# Side-chain and backbone contacts of a nanobody against ribosomal protein eS24

A site made of β-strands and a loop asks a binder to cover exposed nonpolar side chains while accommodating the polar groups among them. Here that site belongs to small ribosomal subunit protein eS24 from a Candidatus Bathyarchaeota archaeon, and the binder is a 120-residue nanobody. All structures and binding outcomes are computed, and none comes from measurement.

Target sequence: MRWLALKINVISNKRNELLKRNEVIFSISHNGSPTPSRIEVRREIARILKVDAERVYIRKIESVTGAAASIGEAHIYDSQDQAEIIEPEHIIRRNTQQNKGG

Starting nanobody: QVQLQESGGGLVQAGGSLRLSCAASGSTSEFLGMGWYRQAPGKQRELVAHSFLGGMRVYADSVKGRFTISRDNAKNTVYLQMNSLKPEDTAVYYCNALDFGDDFPLEKYWGQGTQVTVSS

This is the structural model for those sequences.
Amino acid sequence: MRWLALKINVISNKRNELLKRNEVIFSISHNGSPTPSRIEVRREIARILKVDAERVYIRKIESVTGAAASIGEAHIYDSQDQAEIIEPEHIIRRNTQQNKGG
Amino acid sequence: QVQLQESGGGLVQAGGSLRLSCAASGSTSEFLGMGWYRQAPGKQRELVAHSFLGGMRVYADSVKGRFTISRDNAKNTVYLQMNSLKPEDTAVYYCNALDFGDDFPLEKYWGQGTQVTVSS
């Protein structure tokens, strides 16, 4: 299967100094492609913002009815350790494929 | 409370143009997306165009090249320029705005609609 580039647009990137993270809102154009997985989105956000993927946690991705597009939110922590302290465990699991890898 | 007010609808002959406007009130933040849906009698509501913060725009195939969406984010206002109108474009046009709620479901706000009628 040929690898297709994701069309992700960063809508906002706000700094939260108390939680030592960036709070990113993004949109995805599906444009003839299936909705990408959380892992694919995590990797692409990390690439676009030039951060390690282990710092990126996709919280939720919701489709926009009829638009072939989605909106999502990601938290980008200063470190993986900070994420493990703050981010809910179920969000961490969804972003690391621990349940699917096993 | 968020309220969306559409304007600019009306009766026009085929080949003509209309410009729809939708102003949002009751929110101090910019919406993540604003756009237009339409519903013709007996049909389901369908996307026409949507404009997201950051510049992404989406159009239904049936309107590409004829309709142009734009936003004034400072005024929370979205516009739809409709050119080369066809009788098939006859519908009630609804403004839509998107934001995340506190608990992260996508909140969807709707206007009351404006009628566009295209006569042959």
């Amino acid at each position: 299967m040929r690898w297709l580039a994701l069309k992700i647009n960063v809508i906002s990137n706000k700094r939260n100094e108390l939680l030592k993270r960036n709070e990113v809102i993004f949109s995805i154009s599906h444009n003839g492609s299936p909705t990408p997985s959380r892992i694919e989105v995590r990797r692409e956000i990390a690439r676009i913002l030039k951060v390690d993927a282990e710092r990126v946690y996709i919280r939720k991705i919701e489709s926009v009815t009829g638009a072939a597009a989605s909106i999502g939110e990601a938290h980008i922590y200063d470190s993986q350790d900070q994420a493990e302290i703050i981010e809910p465990e179920h969000i961490i699991r969804r972003n690391t494929q621990q349940n699917k890898g096993g | 409370q968020v309220q969306l007010q559409e304007s600019g609808g009306g009766l026009v002959q085929a080949g003509g143009s209309l410009r729809l406007s939708c102003a949002a009130s009751g929110s101090t933040s910019e919406f993540l997306g604003m756009g237009w849906y339409r519903q013709a009698p007996g049909k389901q509501r369908e996307l026409v165009a949507h404009s997201f913060l950051g510049g992404m725009r989406v159009y239904a195939d049936s309107v590409k090249g004829r309709f142009t969406i734009s936003r004034d984010n400072a005024k929370n206002t979205v516009y739809l320029q409709m050119n080369s109108l066809k009788p098939e474009d006859t519908a009630v046009y609804y403004c839509n705005a998107l934001d995340f709620g506190d608990d992260f479901p996508l909140e969807k706000y709707w206007g009351q609609g404006t009628q566009v009628t295209v006569s042959s």

Numbering is sequential along each chain and follows no antibody scheme. In the starting model, the binder's CDR loops cover target Ile11, Ile25, Val64, Ala69 and Ile71, while its framework meets the target loop at Thr65, Gly66 and Ala67. Each mutant is made from, and compared with, the best design so far, called the template.

## 1. F100S

Binder Phe100 in CDR3, which rests on target Ile25, Ile71 and Gly72, becomes serine. Predicted binding after F100S is about the same, and the template is kept. Ser100 makes no lasting contact, but binder Phe104 now reaches target Ile71 and Gly72, which may compensate for the missing ring.

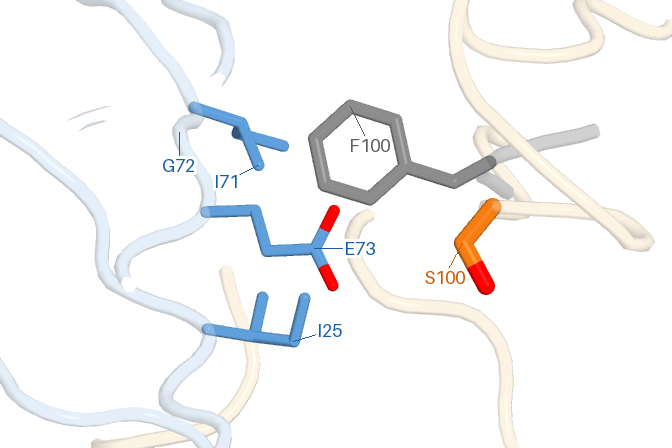
F100S is shown with the old side chain in gray, the new one in orange, and target Ile25, Ile71, Gly72 and Glu73 in blue. Throughout, dashed lines are the polar contacts of just the one model drawn; a bond that most other predictions lack is treated as absent in the text.

## 2. L53I

Binder Leu53 in CDR2 lies against target Ile11 and is exchanged for isoleucine. In this model, L53I appears to leave the nanobody worse at binding, and it is dropped. The mutant cannot be placed reliably on the target. Both residues are hydrophobic, so branching next to the backbone is a plausible cause.

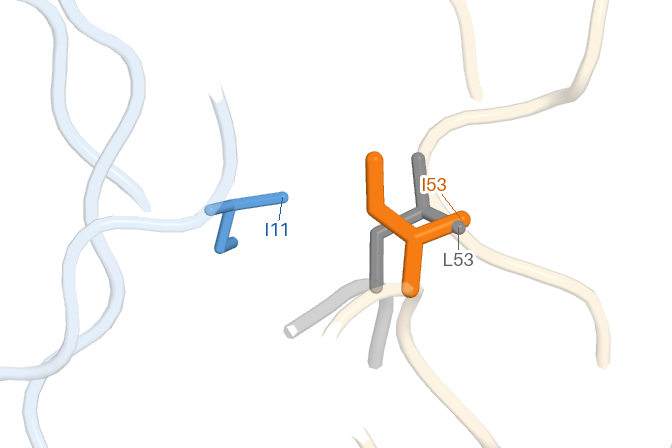
L53I is shown beside target Ile11.

## 3. G54N

Asparagine replaces binder Gly54, a CDR2 residue whose backbone hydrogen-bonds to target Asn9. The edit seems to hurt predicted binding and is set aside. The new contacts are uncertain, but a side chain here may crowd the interface or disfavor a loop shape open to glycine.

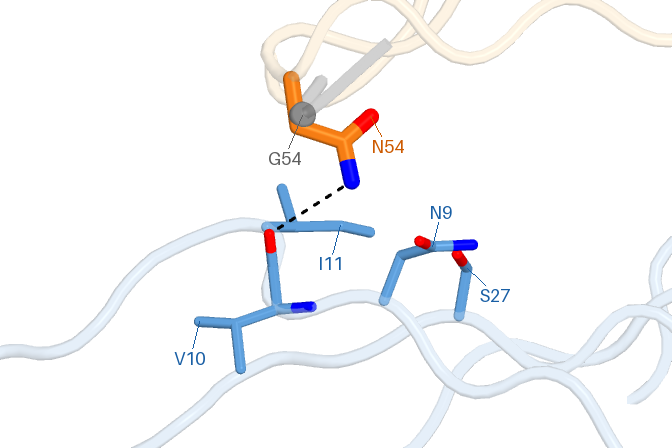
G54N is shown with target Asn9, Val10, Ile11 and Ser27.

## 4. G54A

Alanine adds a methyl group to binder Gly54, the backbone partner of target Asn9. When G54A is introduced, the modelled complex is weaker, so glycine stays. Again no dependable binding geometry emerges. A penalty for both a polar and a small nonpolar side chain suggests that glycine's size or flexibility matters here.

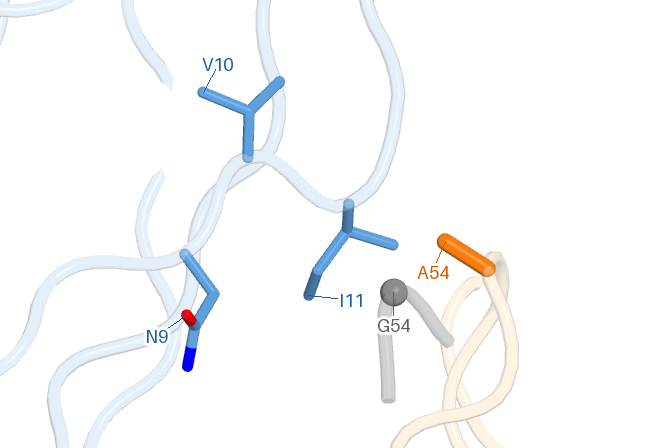
G54A is shown with target Asn9, Val10 and Ile11.

## 5. L53P

Proline takes the place of binder Leu53, which touches target Ile11. Binding after L53P is predicted to be weaker, and the template is unchanged. The model leaves the interface unresolved. Proline restricts the backbone and removes its amide hydrogen, either of which could disturb CDR2.

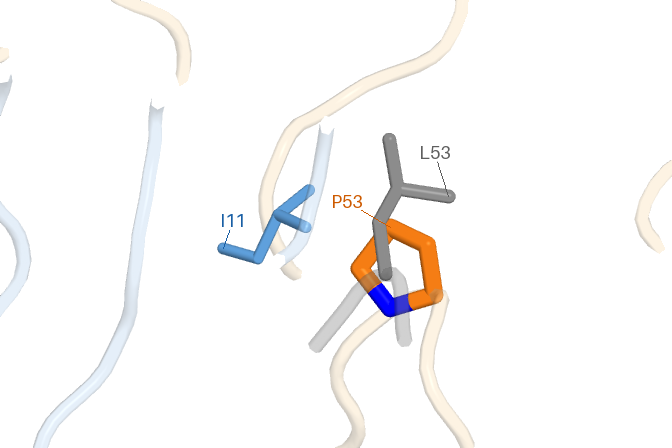
L53P is shown next to target Ile11.

## 6. K108N

Binder Lys108 in CDR3, hydrogen-bonded to target Thr65, becomes asparagine. In this model, K108N appears to improve binding, and the mutant becomes the template.

Asn108 has no persistent target contact. Binder Leu32 also loses touch with target Ile25, and binder Leu106 loses its backbone hydrogen bond to target Glu62. These losses do not explain the gain. Possibly, confining a flexible, charged lysine costs more than its hydrogen bond returns.

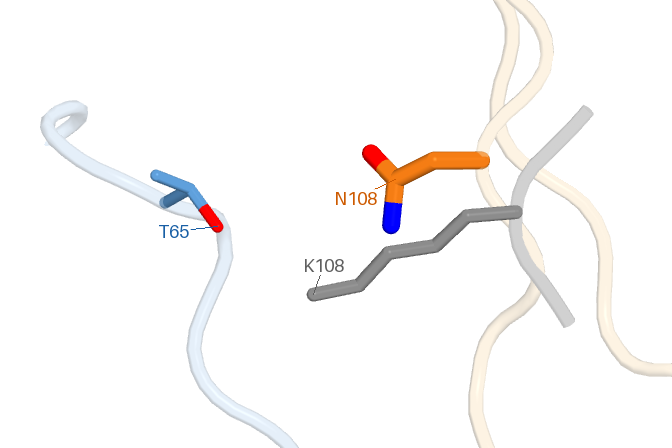
K108N is shown beside target Thr65.

## 7. F104G

Binder Phe104 in CDR3, which in this template leans on target Lys60, is reduced to glycine. The edit seems to help predicted binding and is carried forward with K108N. Gly104 forms a backbone hydrogen bond to target Lys60, and binder Leu32 regains target Ile25. Removing the ring probably lets the main chain approach this polar part of the site.

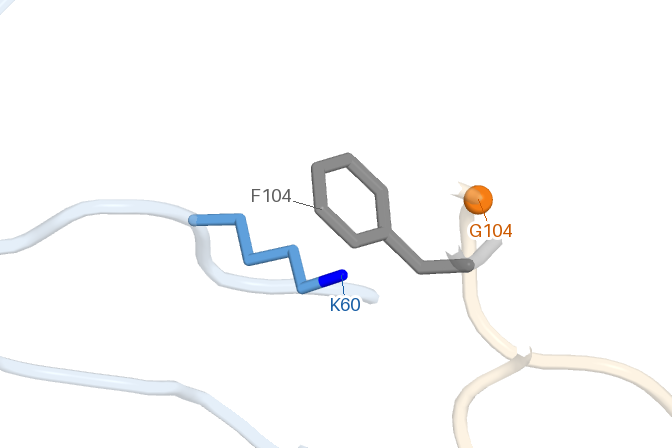
F104G is shown beside target Lys60.

## 8. F52R

Arginine replaces binder Phe52, whose ring extends from CDR2 over target Ser27, Val64, Ala69 and Ile71. When F52R is introduced, the computed complex is far weaker, and the edit is discarded. No reliable arrangement of the partners is found. This largely nonpolar patch probably offers little to offset the burial of a charge.

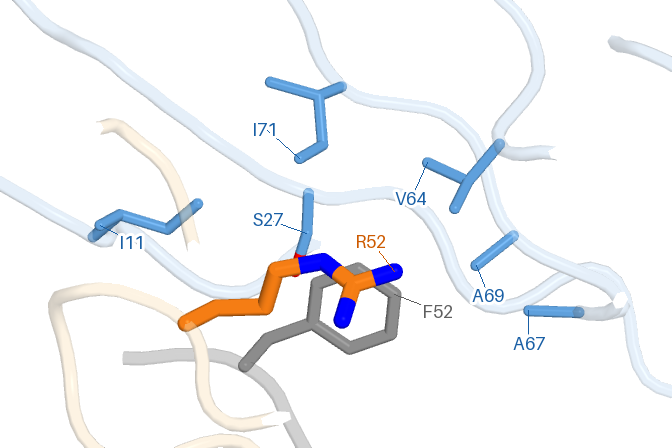
F52R is shown among target Ile11, Ser27, Val64, Ala67, Ala69 and Ile71.

## 9. L53V

Binder Leu53, still against target Ile11, is shortened to valine. Predicted binding after L53V is much weaker, so the template stands. The mutant's contacts cannot be assigned with confidence. Valine shares isoleucine's β-branching, which supports the idea that this position tolerates backbone restriction poorly.

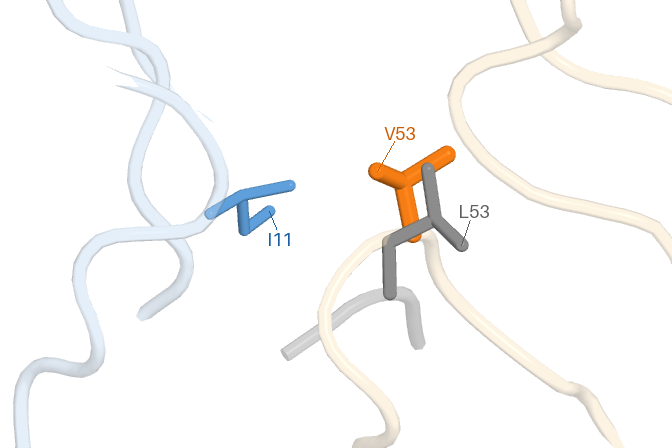
L53V is shown with target Ile11.

## 10. L106T

Binder Leu106 in CDR3 contacts target Glu62 and Ile71 and is changed to threonine. In this model, L106T appears to leave the nanobody far worse at binding, and leucine is retained. The mutant's placement is uncertain. A shorter, more polar side chain may fail to cover target Ile71 and the nonpolar stem of Glu62.

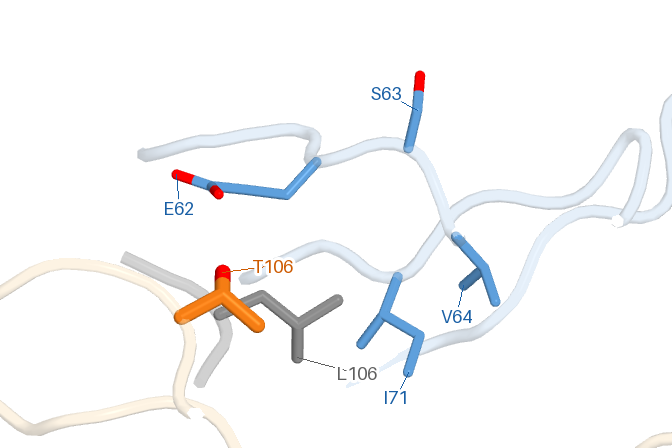
L106T, overlaid on the template's pose, is shown with target Glu62, Ser63, Val64 and Ile71.

## 11. L53Y

Tyrosine replaces binder Leu53 at its contact with target Ile11. The edit seems to hurt modelled binding and is not kept. Tyr53 still touches target Ile11, so the contacts alone do not explain the loss. The larger ring may make CDR2 harder to seat.

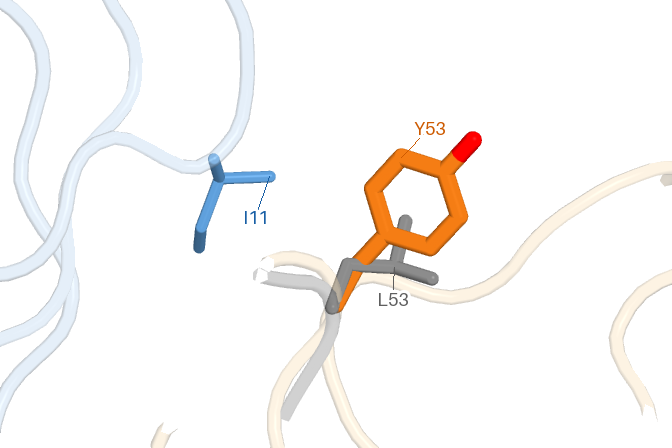
L53Y is shown beside target Ile11.

## 12. F52Q

Binder Phe52, covering target Ser27, Val64, Ala69 and Ile71, becomes glutamine. With F52Q, the predicted complex is far weaker, and phenylalanine stays. The model settles on no trustworthy interface. Since neutral glutamine and charged arginine both fare badly, the likely common cause is loss of the nonpolar ring.

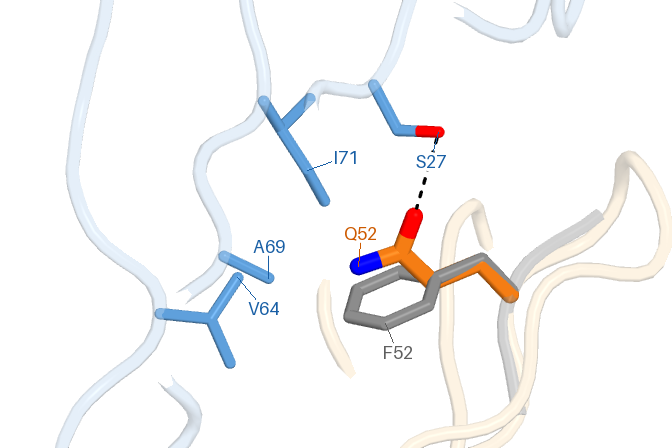
F52Q is shown with target Ser27, Val64, Ala69 and Ile71.

## 13. L53G

This edit removes the side chain with which binder Leu53 touches target Ile11. Binding after L53G is predicted to be stronger, and the template becomes L53G/F104G/K108N.

Gly53 hydrogen-bonds through its backbone to target Asn9, while binder Leu32 takes over the contact with target Ile11. Glycine may allow a close approach or backbone conformation that is harder for leucine, and harder still for isoleucine, valine, proline and tyrosine.

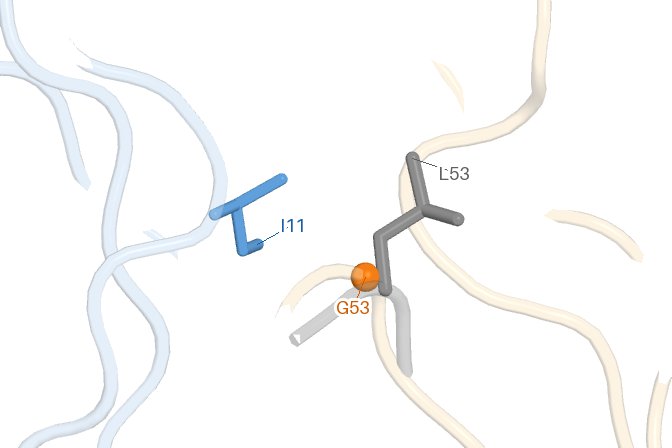
L53G is shown next to target Ile11.

## 14. F100Y

A hydroxyl is added to binder Phe100, which now lies against target Ile25, Lys60, Ile71 and Gly72. In this model, F100Y appears to leave binding no better or worse, and the template is kept. Tyr100 holds these contacts except Gly72, and binder Leu106 recovers its backbone hydrogen bond to target Glu62. Either ring seems to cover the patch adequately.

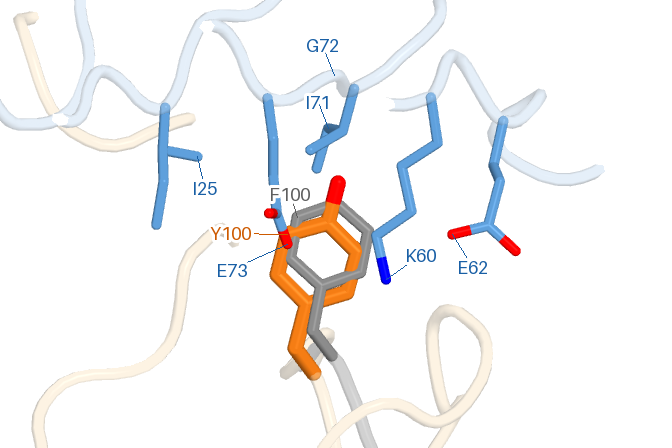
F100Y is shown with target Ile25, Lys60, Glu62, Ile71, Gly72 and Glu73.

## 15. L98E

Glutamate replaces binder Leu98, a CDR3 residue seated on target Val64 and Ile71. The edit seems to hurt predicted binding and is dropped. Glu98 only grazes those residues, although binder His50 gains contact with target Val64. A carboxylate probably pays to shed water beside these nonpolar side chains.

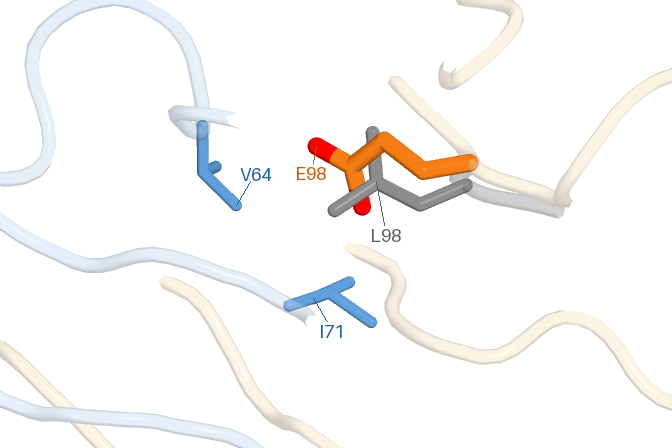
L98E is shown with target Val64 and Ile71.

## 16. N108S

Binder Asn108, in only marginal contact with target Thr65, becomes serine. When N108S is introduced, the modelled complex is about as tight as before, so asparagine stays. Ser108 finds no stable partner, suggesting that neither small polar residue contributes much directly.

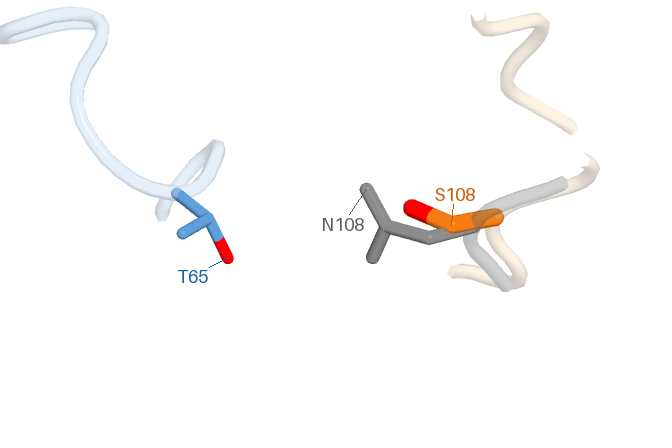
N108S is shown beside target Thr65.

## 17. N108Y

Tyrosine replaces binder Asn108, which just brushes target Thr65. Predicted binding after N108Y is about the same, and the template is unchanged.

Tyr108 hydrogen-bonds to the backbone of target Ser63 and Thr65, and also lies against Thr65 and bonds to its side chain. Binder Gly54 regains its backbone hydrogen bond to target Asn9, while binder Leu98 loses target Ile71. The new bonds may do little more than replace bonds to water and offset the lost packing.

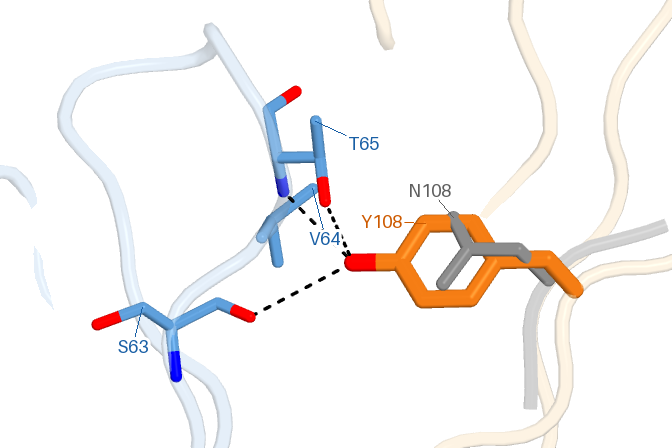
N108Y is shown with target Ser63, Val64 and Thr65.

## 18. L32F

Binder Leu32 in CDR1, which touches target Ile11, Ile25 and Ile71, is enlarged to phenylalanine. In this model, L32F appears to weaken binding, and leucine is retained. Phe32 touches the same residues, so the contacts offer no explanation. A rigid, flat ring may fit less well among the branched isoleucines.

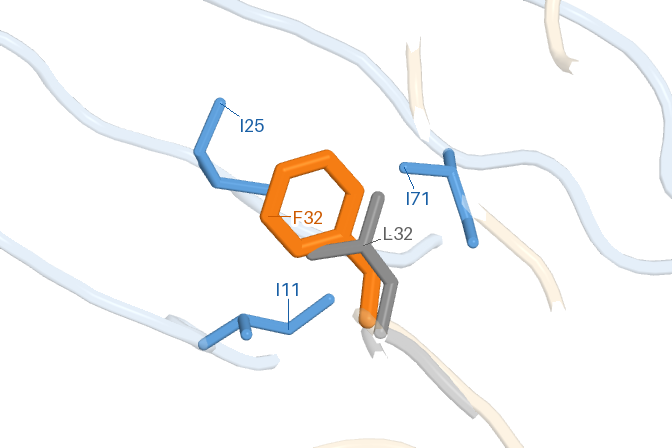
L32F is shown among target Ile11, Ile25 and Ile71.

## The final design and what the target favors

The best design overall is L53G/F104G/K108N, from mutant 13. It is predicted to bind far better than the starting nanobody, and its interface is modelled with confidence.

Final nanobody: QVQLQESGGGLVQAGGSLRLSCAASGSTSEFLGMGWYRQAPGKQRELVAHSFGGGMRVYADSVKGRFTISRDNAKNTVYLQMNSLKPEDTAVYYCNALDFGDDGPLENYWGQGTQVTVSS

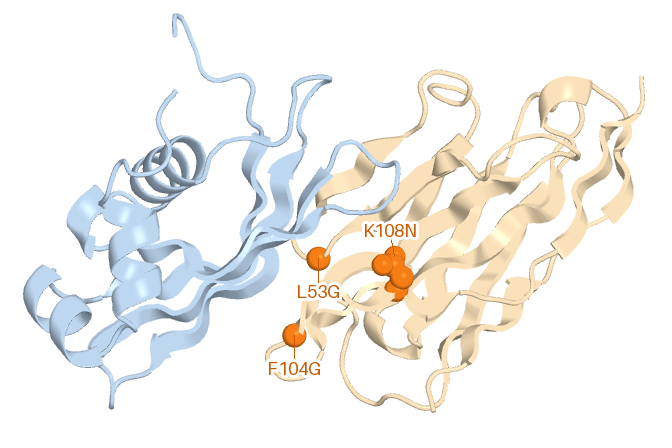
The whole final complex is shown with the target in pale blue, the binder in pale orange, and the L53G/F104G/K108N positions as orange spheres.

The predictions favor a nonpolar core around target Val64 and Ile71, carried by an aromatic ring at binder position 52 and leucines at 98 and 106. The polar or charged replacements tried there are all unfavorable, most severely at 52 and 106. Binder Leu32 suits the target's isoleucine cluster better than phenylalanine does. Framework Tyr37 and Leu47 and CDR2 Met56 also contact the target, but their preferences are untested.

Around that core, the predictions favor glycine at binder positions 53 and 104, where the backbone bonds to target Asn9 and Lys60 respectively, and at neighboring position 54. β-branched residues, proline and tyrosine are best avoided at 53, and even alanine is disfavored at 54. Binder position 100 is more permissive, accepting tyrosine or, at least while Phe104 is present, serine. At binder position 108, asparagine, serine and tyrosine serve about equally, and lysine is the residue to avoid.